Designing a minibinder for the copper chaperone PCu(A)C

Target, PCu(A)C from a Gemmatimonadota bacterium: MRAPHLPLALLLALGACKSGPPVASATLGDLRITEGFAFRPITPASGAAYFRVRNTGSVADTLLEASSPITKGAMFHGGDMAHVDAIPLPPGGELWLKPGGTHLMLSDYSPRPEAGDSLPVTLRFAHAGSITLKLPVRRYNQ

Starting binder, 67 residues: MEIVEVGNFKVRISLIKKDGKTTYVLYIKPKDTDDPFVPVHVSSNPPSEETIKKIVDLVLKEVKEEN

Predicted complex (target, then binder):
């Protein structure tokens, strides 16, 4: 009455626990990247993307820039919409780009992505190097 | 950095000065909501009222497509 059926039922239950909107996650050395997504840009002129980075290592790092092959421009903006240069990530530190706060502004999309697409974004870190995220694209306000 | 209402939206123009250049970024959100401001237009000159109205119409269309 045990063992052969329990693992399958447990596996199905674990699948049901992931009901939230899809996000991108990745590991780059000691950096843990989570909560990655983008809003579908309302116009091809500009849109926003978001992610979270934790530095779990003992070496300071810095997020230097971002880019995407389908945009001509990328900049970090604060919650006050002012330009933000490179962002430091001290040991044990974190950076959280989220709606209403600090965000990645992308500009001049070609083509404009649709909801459900993946938006490739490359992040360049001073110490850890570069990584390309495939950000799930959501409808605005989702 | 000014927030104005245009129809059912709040509009904010953010000014970025870098490398001797000025860039205007137009942000928008539906008023009376918890929706975030998102960027929708970038230009080297202040956006005109006509441009702002065109952007508001595009955003309205986009918001209606959600339901």
């Amino acid at each position: 009455m045990r063992a052969p059926h329990l693992p399958l039922a447990l596996l199905l239950a674990l699948g049901a626990c992931k009901s939230g909107p899809p996000v991108a996650s990745a590991t780059l050395g000691d950096l843990r990247i989570t909560e990655g997504f983008a809003f579908r840009p309302i116009t091809p002129a500009s849109g926003a993307a978001y992610f979270r980075v934790r530095n779990t290592g003992s070496v300071a790092d810095t997020l230097l820039e971002a880019s995407s092959p389908i945009t001509k421009g990328a900049m970090f903006h604060g919650g006050d919409m002012a330009h933000v240069d490179a962002i430091p990530l001290p040991p044990g530190g974190e950076l959280w780009l989220k709606p209403g706060g600090t965000h990645l502004m992308l500009s001049d999309y070609s083509p404009r992505p649709e909801a459900g697409d993946s938006l490739p974004v490359t992040l360049r870190f001073a110490h850890a190097g570069s990584i390309t995220l495939k950000l799930p694209v959501r409808r605005y306000n989702q | 950095m000014e927030i104005v209402e245009v129809g059912n939206f709040k509009v904010r123009i953010s000014l970025i000065k870098k490398d001797g250049k000025t860039t205007y970024v137009l942000y928008i959100k539906p008023k009376d909501t918890d929706d975030p401001f998102v960027p929708v237009h970038v230009s080297s000159n202040p956006p005109s009222e006509e441009t702002i109205k065109k952007i508001v119409d595009l955003v309205l269309k986009e918001v209606k497509e959600e339901n």

The site spans target strands carrying F39, M75, H77, M81, H83, H103 and M105, and loops carrying R40, I42, T43, R112, R139 and Y140. The binder meets it with its second, third and fourth strands, a loop and a helix. All structures and outcomes here are computed, not measured. Each round mutates the parent sequence, meaning the best binder so far.

1. Do P to L at position 39 and L to A at position 58 make this a better binder? Prediction: No, a far worse one. On the binder's fourth strand, P39 lies against target S46, G47, A48 and M105. Leucine loses A48, and binder R12 and S14 lose their hydrogen bonds to the target backbone. The bulkier residue may shift the sheet, though the alanine also gives up a faint touch on target T43 and could contribute.

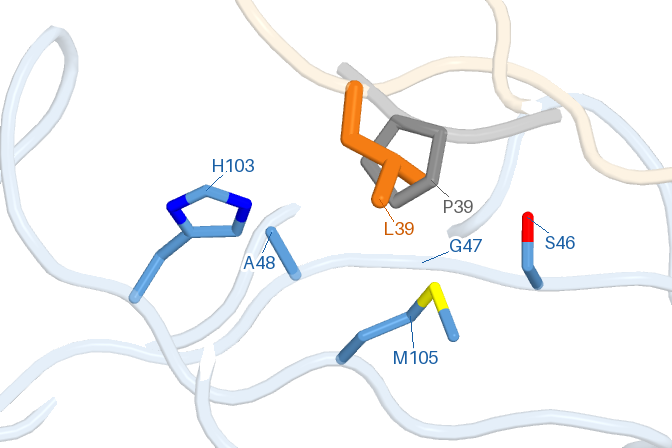
P to L at position 39 near target S46, G47, A48 and M105, with the old side chain gray, the new one orange and target residues blue. Here and below, any dashes link polar atoms that lie close in one sampled model; the text counts only contacts that most of the models share.

2. Do P to W at position 36 and E to D at position 62 impair binding? Prediction: Yes, severely. In the parent sequence, loop residue P36 nestles among target F39, P99 and Y140, while helix residue E62 forms salt bridges with target R40 and R112. The mutant cannot be placed reliably, so crowding by tryptophan and the shorter reach of aspartate are only possible explanations.

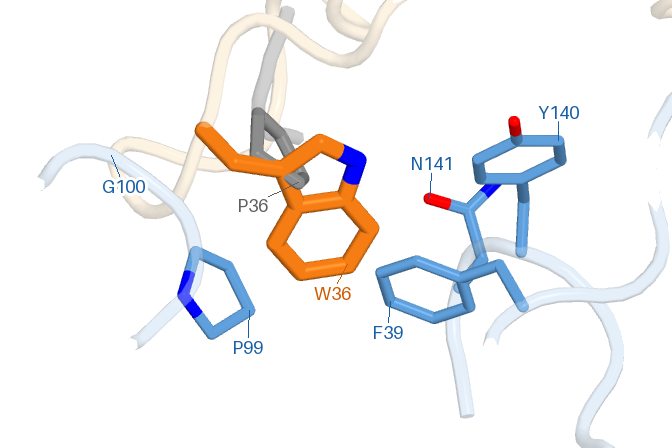
P to W at position 36 near target F39, P99 and Y140.

3. How do K to T at position 18 and V to N at position 42 affect recognition of the target? Prediction: Recognition suffers greatly. Binder K18, on the second strand, rests against target H83, which threonine only grazes. Binder N42, like the valine, skims target A45, S46, M105 and S107. Binder R12 also loses target D80 and binder P36 loses target F39, suggesting a wider disturbance.

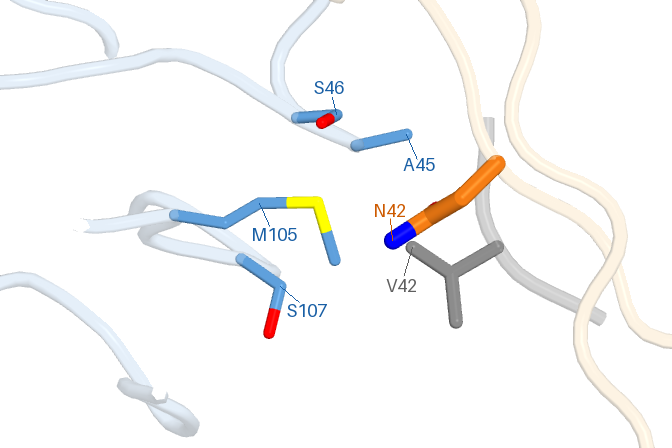
V to N at position 42 near target A45, S46, M105 and S107.

4. Quick question: do K to R at position 18 and E to Y at position 65 strengthen binding? Prediction: No, it stays about the same. Arginine keeps the contact with target H83, adding a hydrogen bond to it and a salt bridge to target D85. The tyrosine finds no steady partner. Exposed polar bonds compete with water, which may limit their value here.

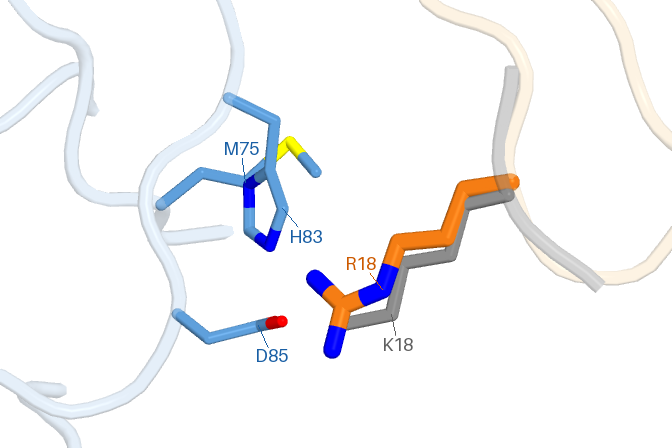
K to R at position 18 near target H83 and D85.

5. Do Y to L at position 27 and E to Q at position 66 make this a better binder? Prediction: No, a much worse one. Binder Y27, on the third strand, hydrogen-bonds to target H77 and H103 and leans on target M81, while binder E66 touches target R139. The mutant's placement is uncertain. Leucine lacks both ring and hydroxyl, a plausible cause that this pair cannot isolate.

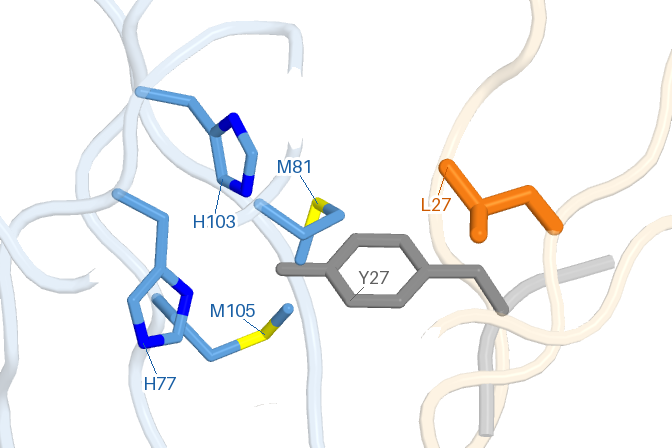
Y to L at position 27 near target H77, M81 and H103.

6. Do M to H at position 1 and K to S at position 18 impair binding? Prediction: Yes, greatly. The histidine loses methionine's faint contact with target D80, while the serine still reaches target H83. Binder R12 and S14 lose their hydrogen bonds to the target backbone as the fourth strand gains contacts, so the sheet may settle less favorably.

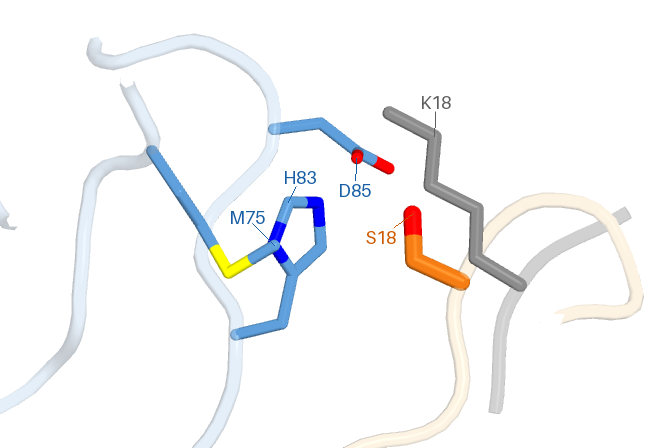
K to S at position 18 near target M75, H83 and D85.

7. What do I to D at position 16 and E to W at position 65 do to recognition? Prediction: It looks essentially the same. On the second strand, aspartate keeps isoleucine's contacts with target M75, H77 and H83 and hydrogen-bonds to both histidines. The tryptophan reaches target Y140 while binder V63 loses it, so gains and losses may cancel.

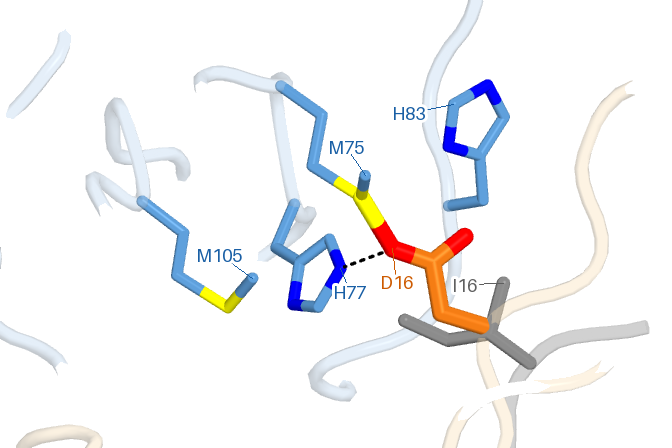
I to D at position 16 near target M75, H77 and H83.

8. Quick question: do K to F at position 18 and I to Y at position 28 improve binding? Prediction: No, it is far worse. Phenylalanine retains target H83, and tyrosine turns a glancing contact with target Y140 into a fuller one. Binder R12, however, lets go of target D80 and M81. A closer fit on one side may cost the fit on the other.

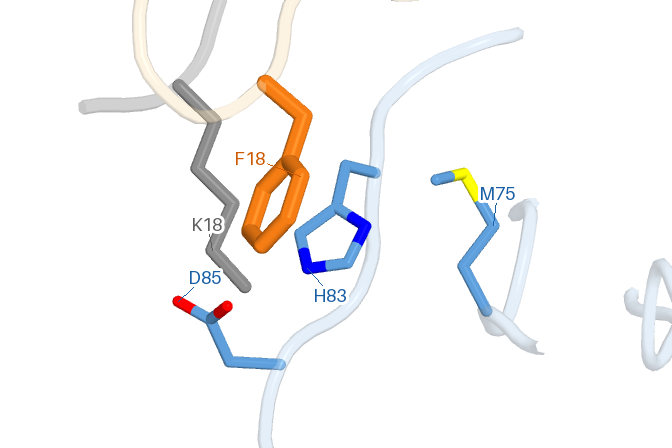
K to F at position 18 near target M75 and H83.

9. Do K to Y at position 18 and E to L at position 66 make this a better binder? Prediction: No, it is about the same. Tyrosine covers target M75 as well as H83, and leucine touches target R139 as glutamate does. The added contact brings no evident benefit, and the starting binder remains the parent sequence.

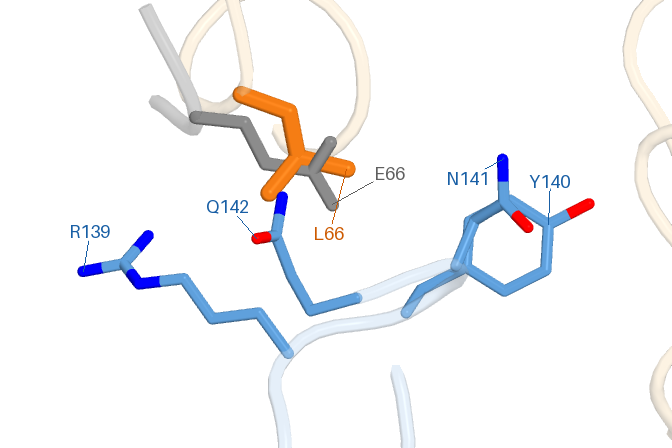
E to L at position 66 near target R139 and Y140.

10. Do P to K at position 36 and V to F at position 38 impair binding? Prediction: Yes, badly. Binder P36 and V38 both fit against target F39 and Y140. The mutant yields no trustworthy arrangement to inspect, but losing proline's rigidity or adding a large ring could spoil that fit.

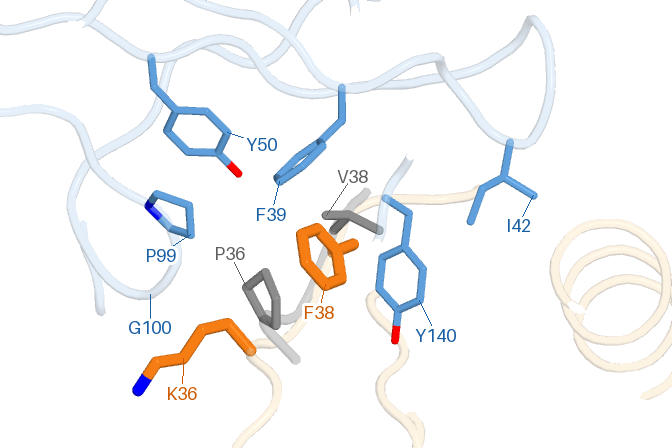
P to K at position 36 and V to F at position 38 near target F39, P99 and Y140.

11. How do V to I at position 4 and D to L at position 35 affect recognition? Prediction: Recognition improves. In the binder's loop, D35 touches only target N141, whereas leucine also lies against target Y140, a suitable partner for a nonpolar side chain. Position 4 has no steady target contact before or after. Leucine is thus the likelier cause, although isoleucine could help the fold. Both mutations enter the parent sequence.

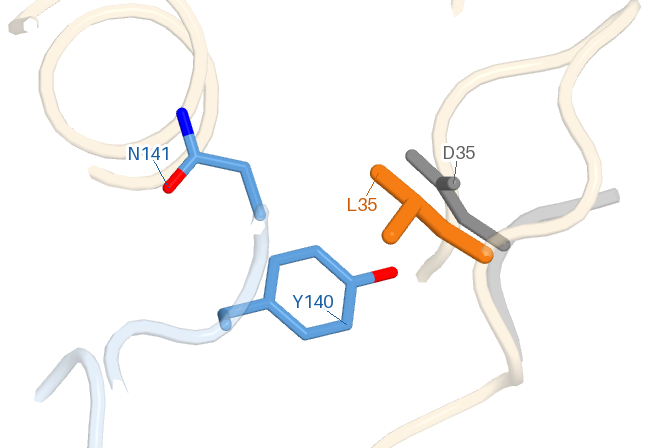
D to L at position 35 near target Y140 and N141.

12. Quick question: do I to V at position 16 and E to Y at position 62 strengthen binding? Prediction: No, it stays about level. Position 16 trades target H77 for H83. Tyrosine gives up glutamate's salt bridges, here to target R40 and R139, but spreads over target I42, T43, P44 and R112. Binder E66 picks up target R40, which may help compensate.

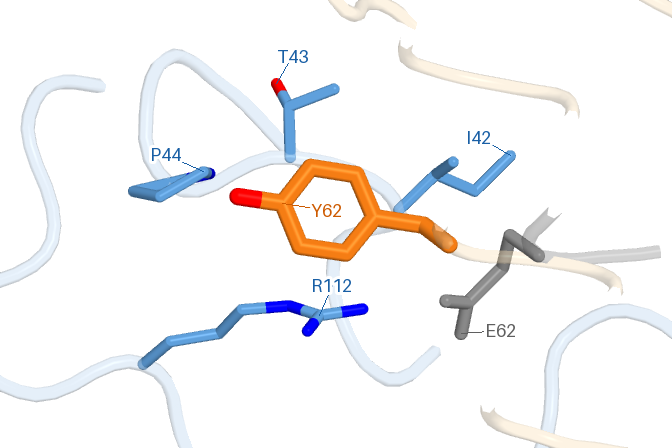
E to Y at position 62 near target I42, T43, P44 and R112, with the old binder laid onto the new pose.

13. Do S to D at position 14 and I to L at position 28 make this a better binder? Prediction: No, it is much the same. Serine's hydrogen bond to the backbone of target M81 gives way to one from aspartate to target H77, while position 28 stays marginal. Binder R12 and Y27 lose their bonds to target D80 and H77 respectively. New contacts, including a salt bridge from binder E66 to target R40, may offset this.

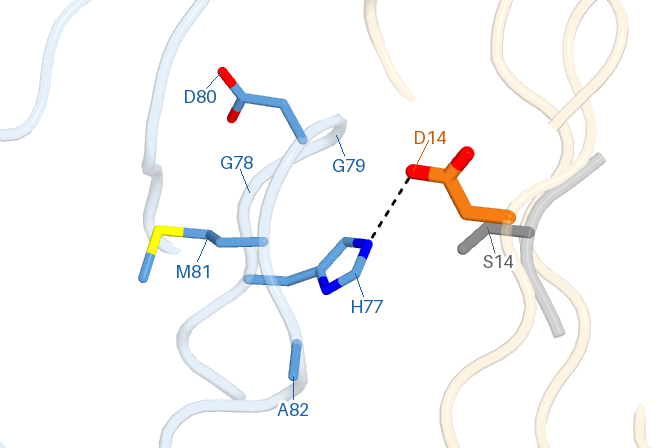
S to D at position 14 near target H77, D80 and M81.

14. Do L to Y at position 58 and V to L at position 63 impair binding? Prediction: No, they improve it. On the binder's helix, L58 hardly reaches the target, whereas tyrosine rests on target T43 and hydrogen-bonds to target R112. Binder L63 keeps target Y140 and adds I42, though a backbone bond to target N141 goes. Binder E66 also pairs with target R40. The larger side chains may seat the helix better, and both enter the parent sequence.

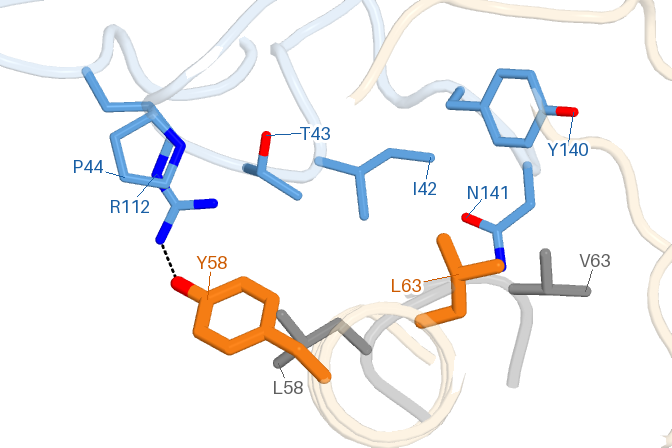
L to Y at position 58 and V to L at position 63 near target I42, T43, R112 and Y140.

15. What do Y to F at position 27 and E to L at position 66 do to recognition? Prediction: Recognition suffers. Phenylalanine keeps a ring against target H77, M81 and H103 but cannot hydrogen-bond to the histidines. Leucine loses the salt bridge to target R40 and a backbone bond to target R139. Its tolerance in round 9 points toward the missing hydroxyl, but E66 has neither bond in that earlier parent, so both mutations may matter.

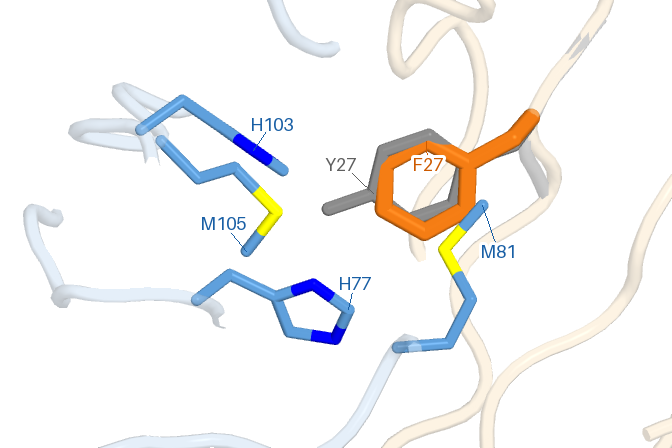
Y to F at position 27 near target H77, M81 and H103.

16. Quick question: do K to Y at position 18 and T to L at position 23 improve binding? Prediction: No, it stays about the same. Tyrosine again adds target M75 to H83. Leucine just brushes target M75, where threonine has no steady contact. This edge of the site seems to offer little reward for extra nonpolar surface.

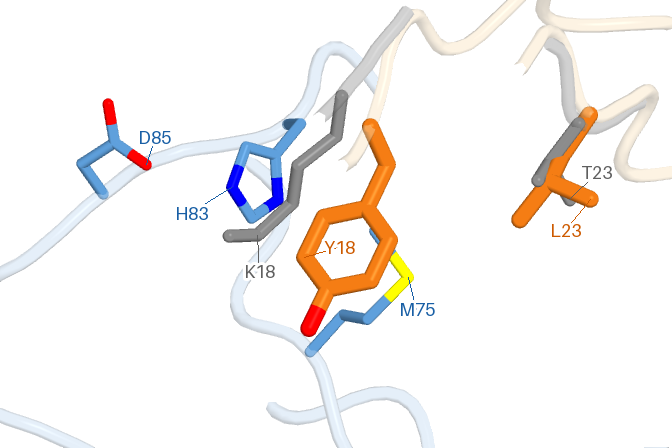
K to Y at position 18 and T to L at position 23 near target M75 and H83.

17. Do S to A at position 14 and K to Y at position 18 make this a better binder? Prediction: No, it is essentially no different. Alanine stays against target M81 without serine's hydrogen bond, tyrosine adds target M75, and binder Y58 loses its bond to target R112. Neither bond appears indispensable in this setting.

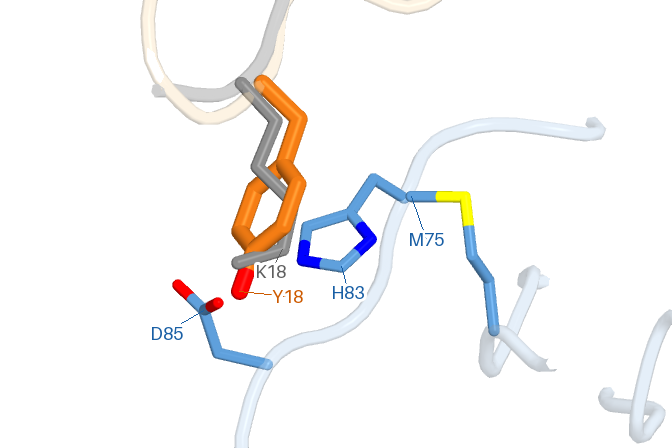
K to Y at position 18 near target M75, H83 and D85.

18. Do K to Y at position 18 and F to W at position 37 impair binding? Prediction: No, binding is left about where it is. In the binder's loop, tryptophan meets target M81 just as phenylalanine does, finding no new partner for its larger ring. Tyrosine again spans target M75 and H83. The parent sequence is retained.

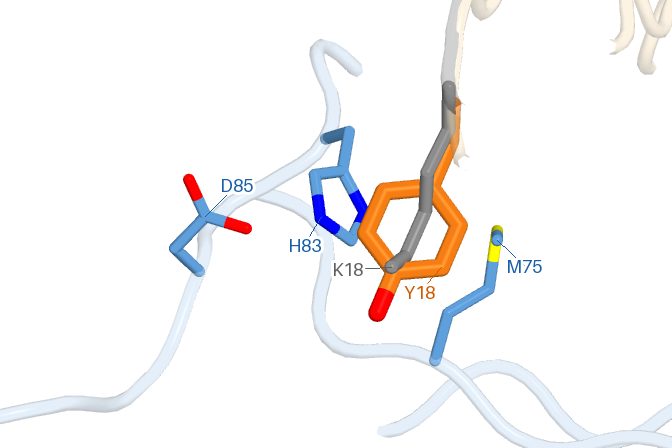
K to Y at position 18 beside target M75 and H83.

The best design comes from round 14. It carries V to I at position 4, D to L at position 35, L to Y at position 58 and V to L at position 63. It is predicted to bind far better than the starting binder, and its interface is modelled with confidence.

Final binder: MEIIEVGNFKVRISLIKKDGKTTYVLYIKPKDTDLPFVPVHVSSNPPSEETIKKIVDYVLKELKEEN

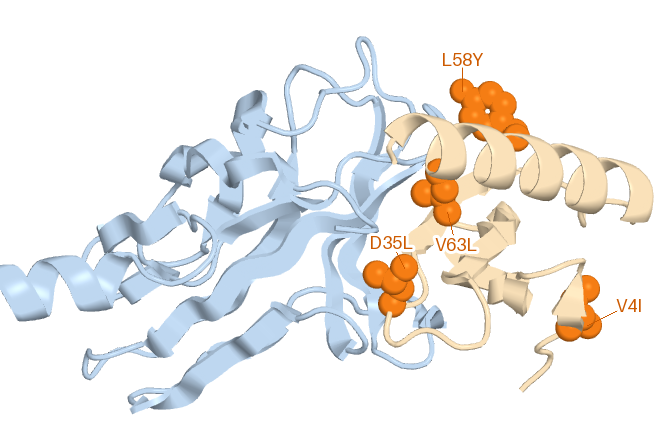
The final complex, with the target pale blue, the binder pale orange and side chains that differ from the start as orange spheres.

The predictions favor nonpolar cover for target Y140 and I42. Binder P30, L35, P36, V38 and L63 surround the tyrosine, while binder V40, V59 and L63 meet the isoleucine. Both improvements extend this region, though each comes from a pair of mutations. On the helix, the favored design has tyrosine at position 58 and glutamates at 62 and 66 facing target arginines, with tyrosine also tolerated at 62.

Across the sheet, the predictions favor tyrosine at binder position 27 for target H77 and H103, and compact proline at 39 for target S46 to A48. Binder positions 14 and 16 accept small nonpolar or acidic residues, and 37 accepts phenylalanine or tryptophan. Position 18 accepts lysine, arginine or tyrosine, whereas pairs containing threonine, serine or phenylalanine there fare badly, possibly through the accompanying mutation.

The predictions argue against bulky replacements at binder positions 36, 38 and 39, and against removing the hydroxyl at 27. Several poor variants also lose the hydrogen bond from binder R12 to the backbone of target D80. One neutral variant loses it too, so its loss is best read as a warning sign.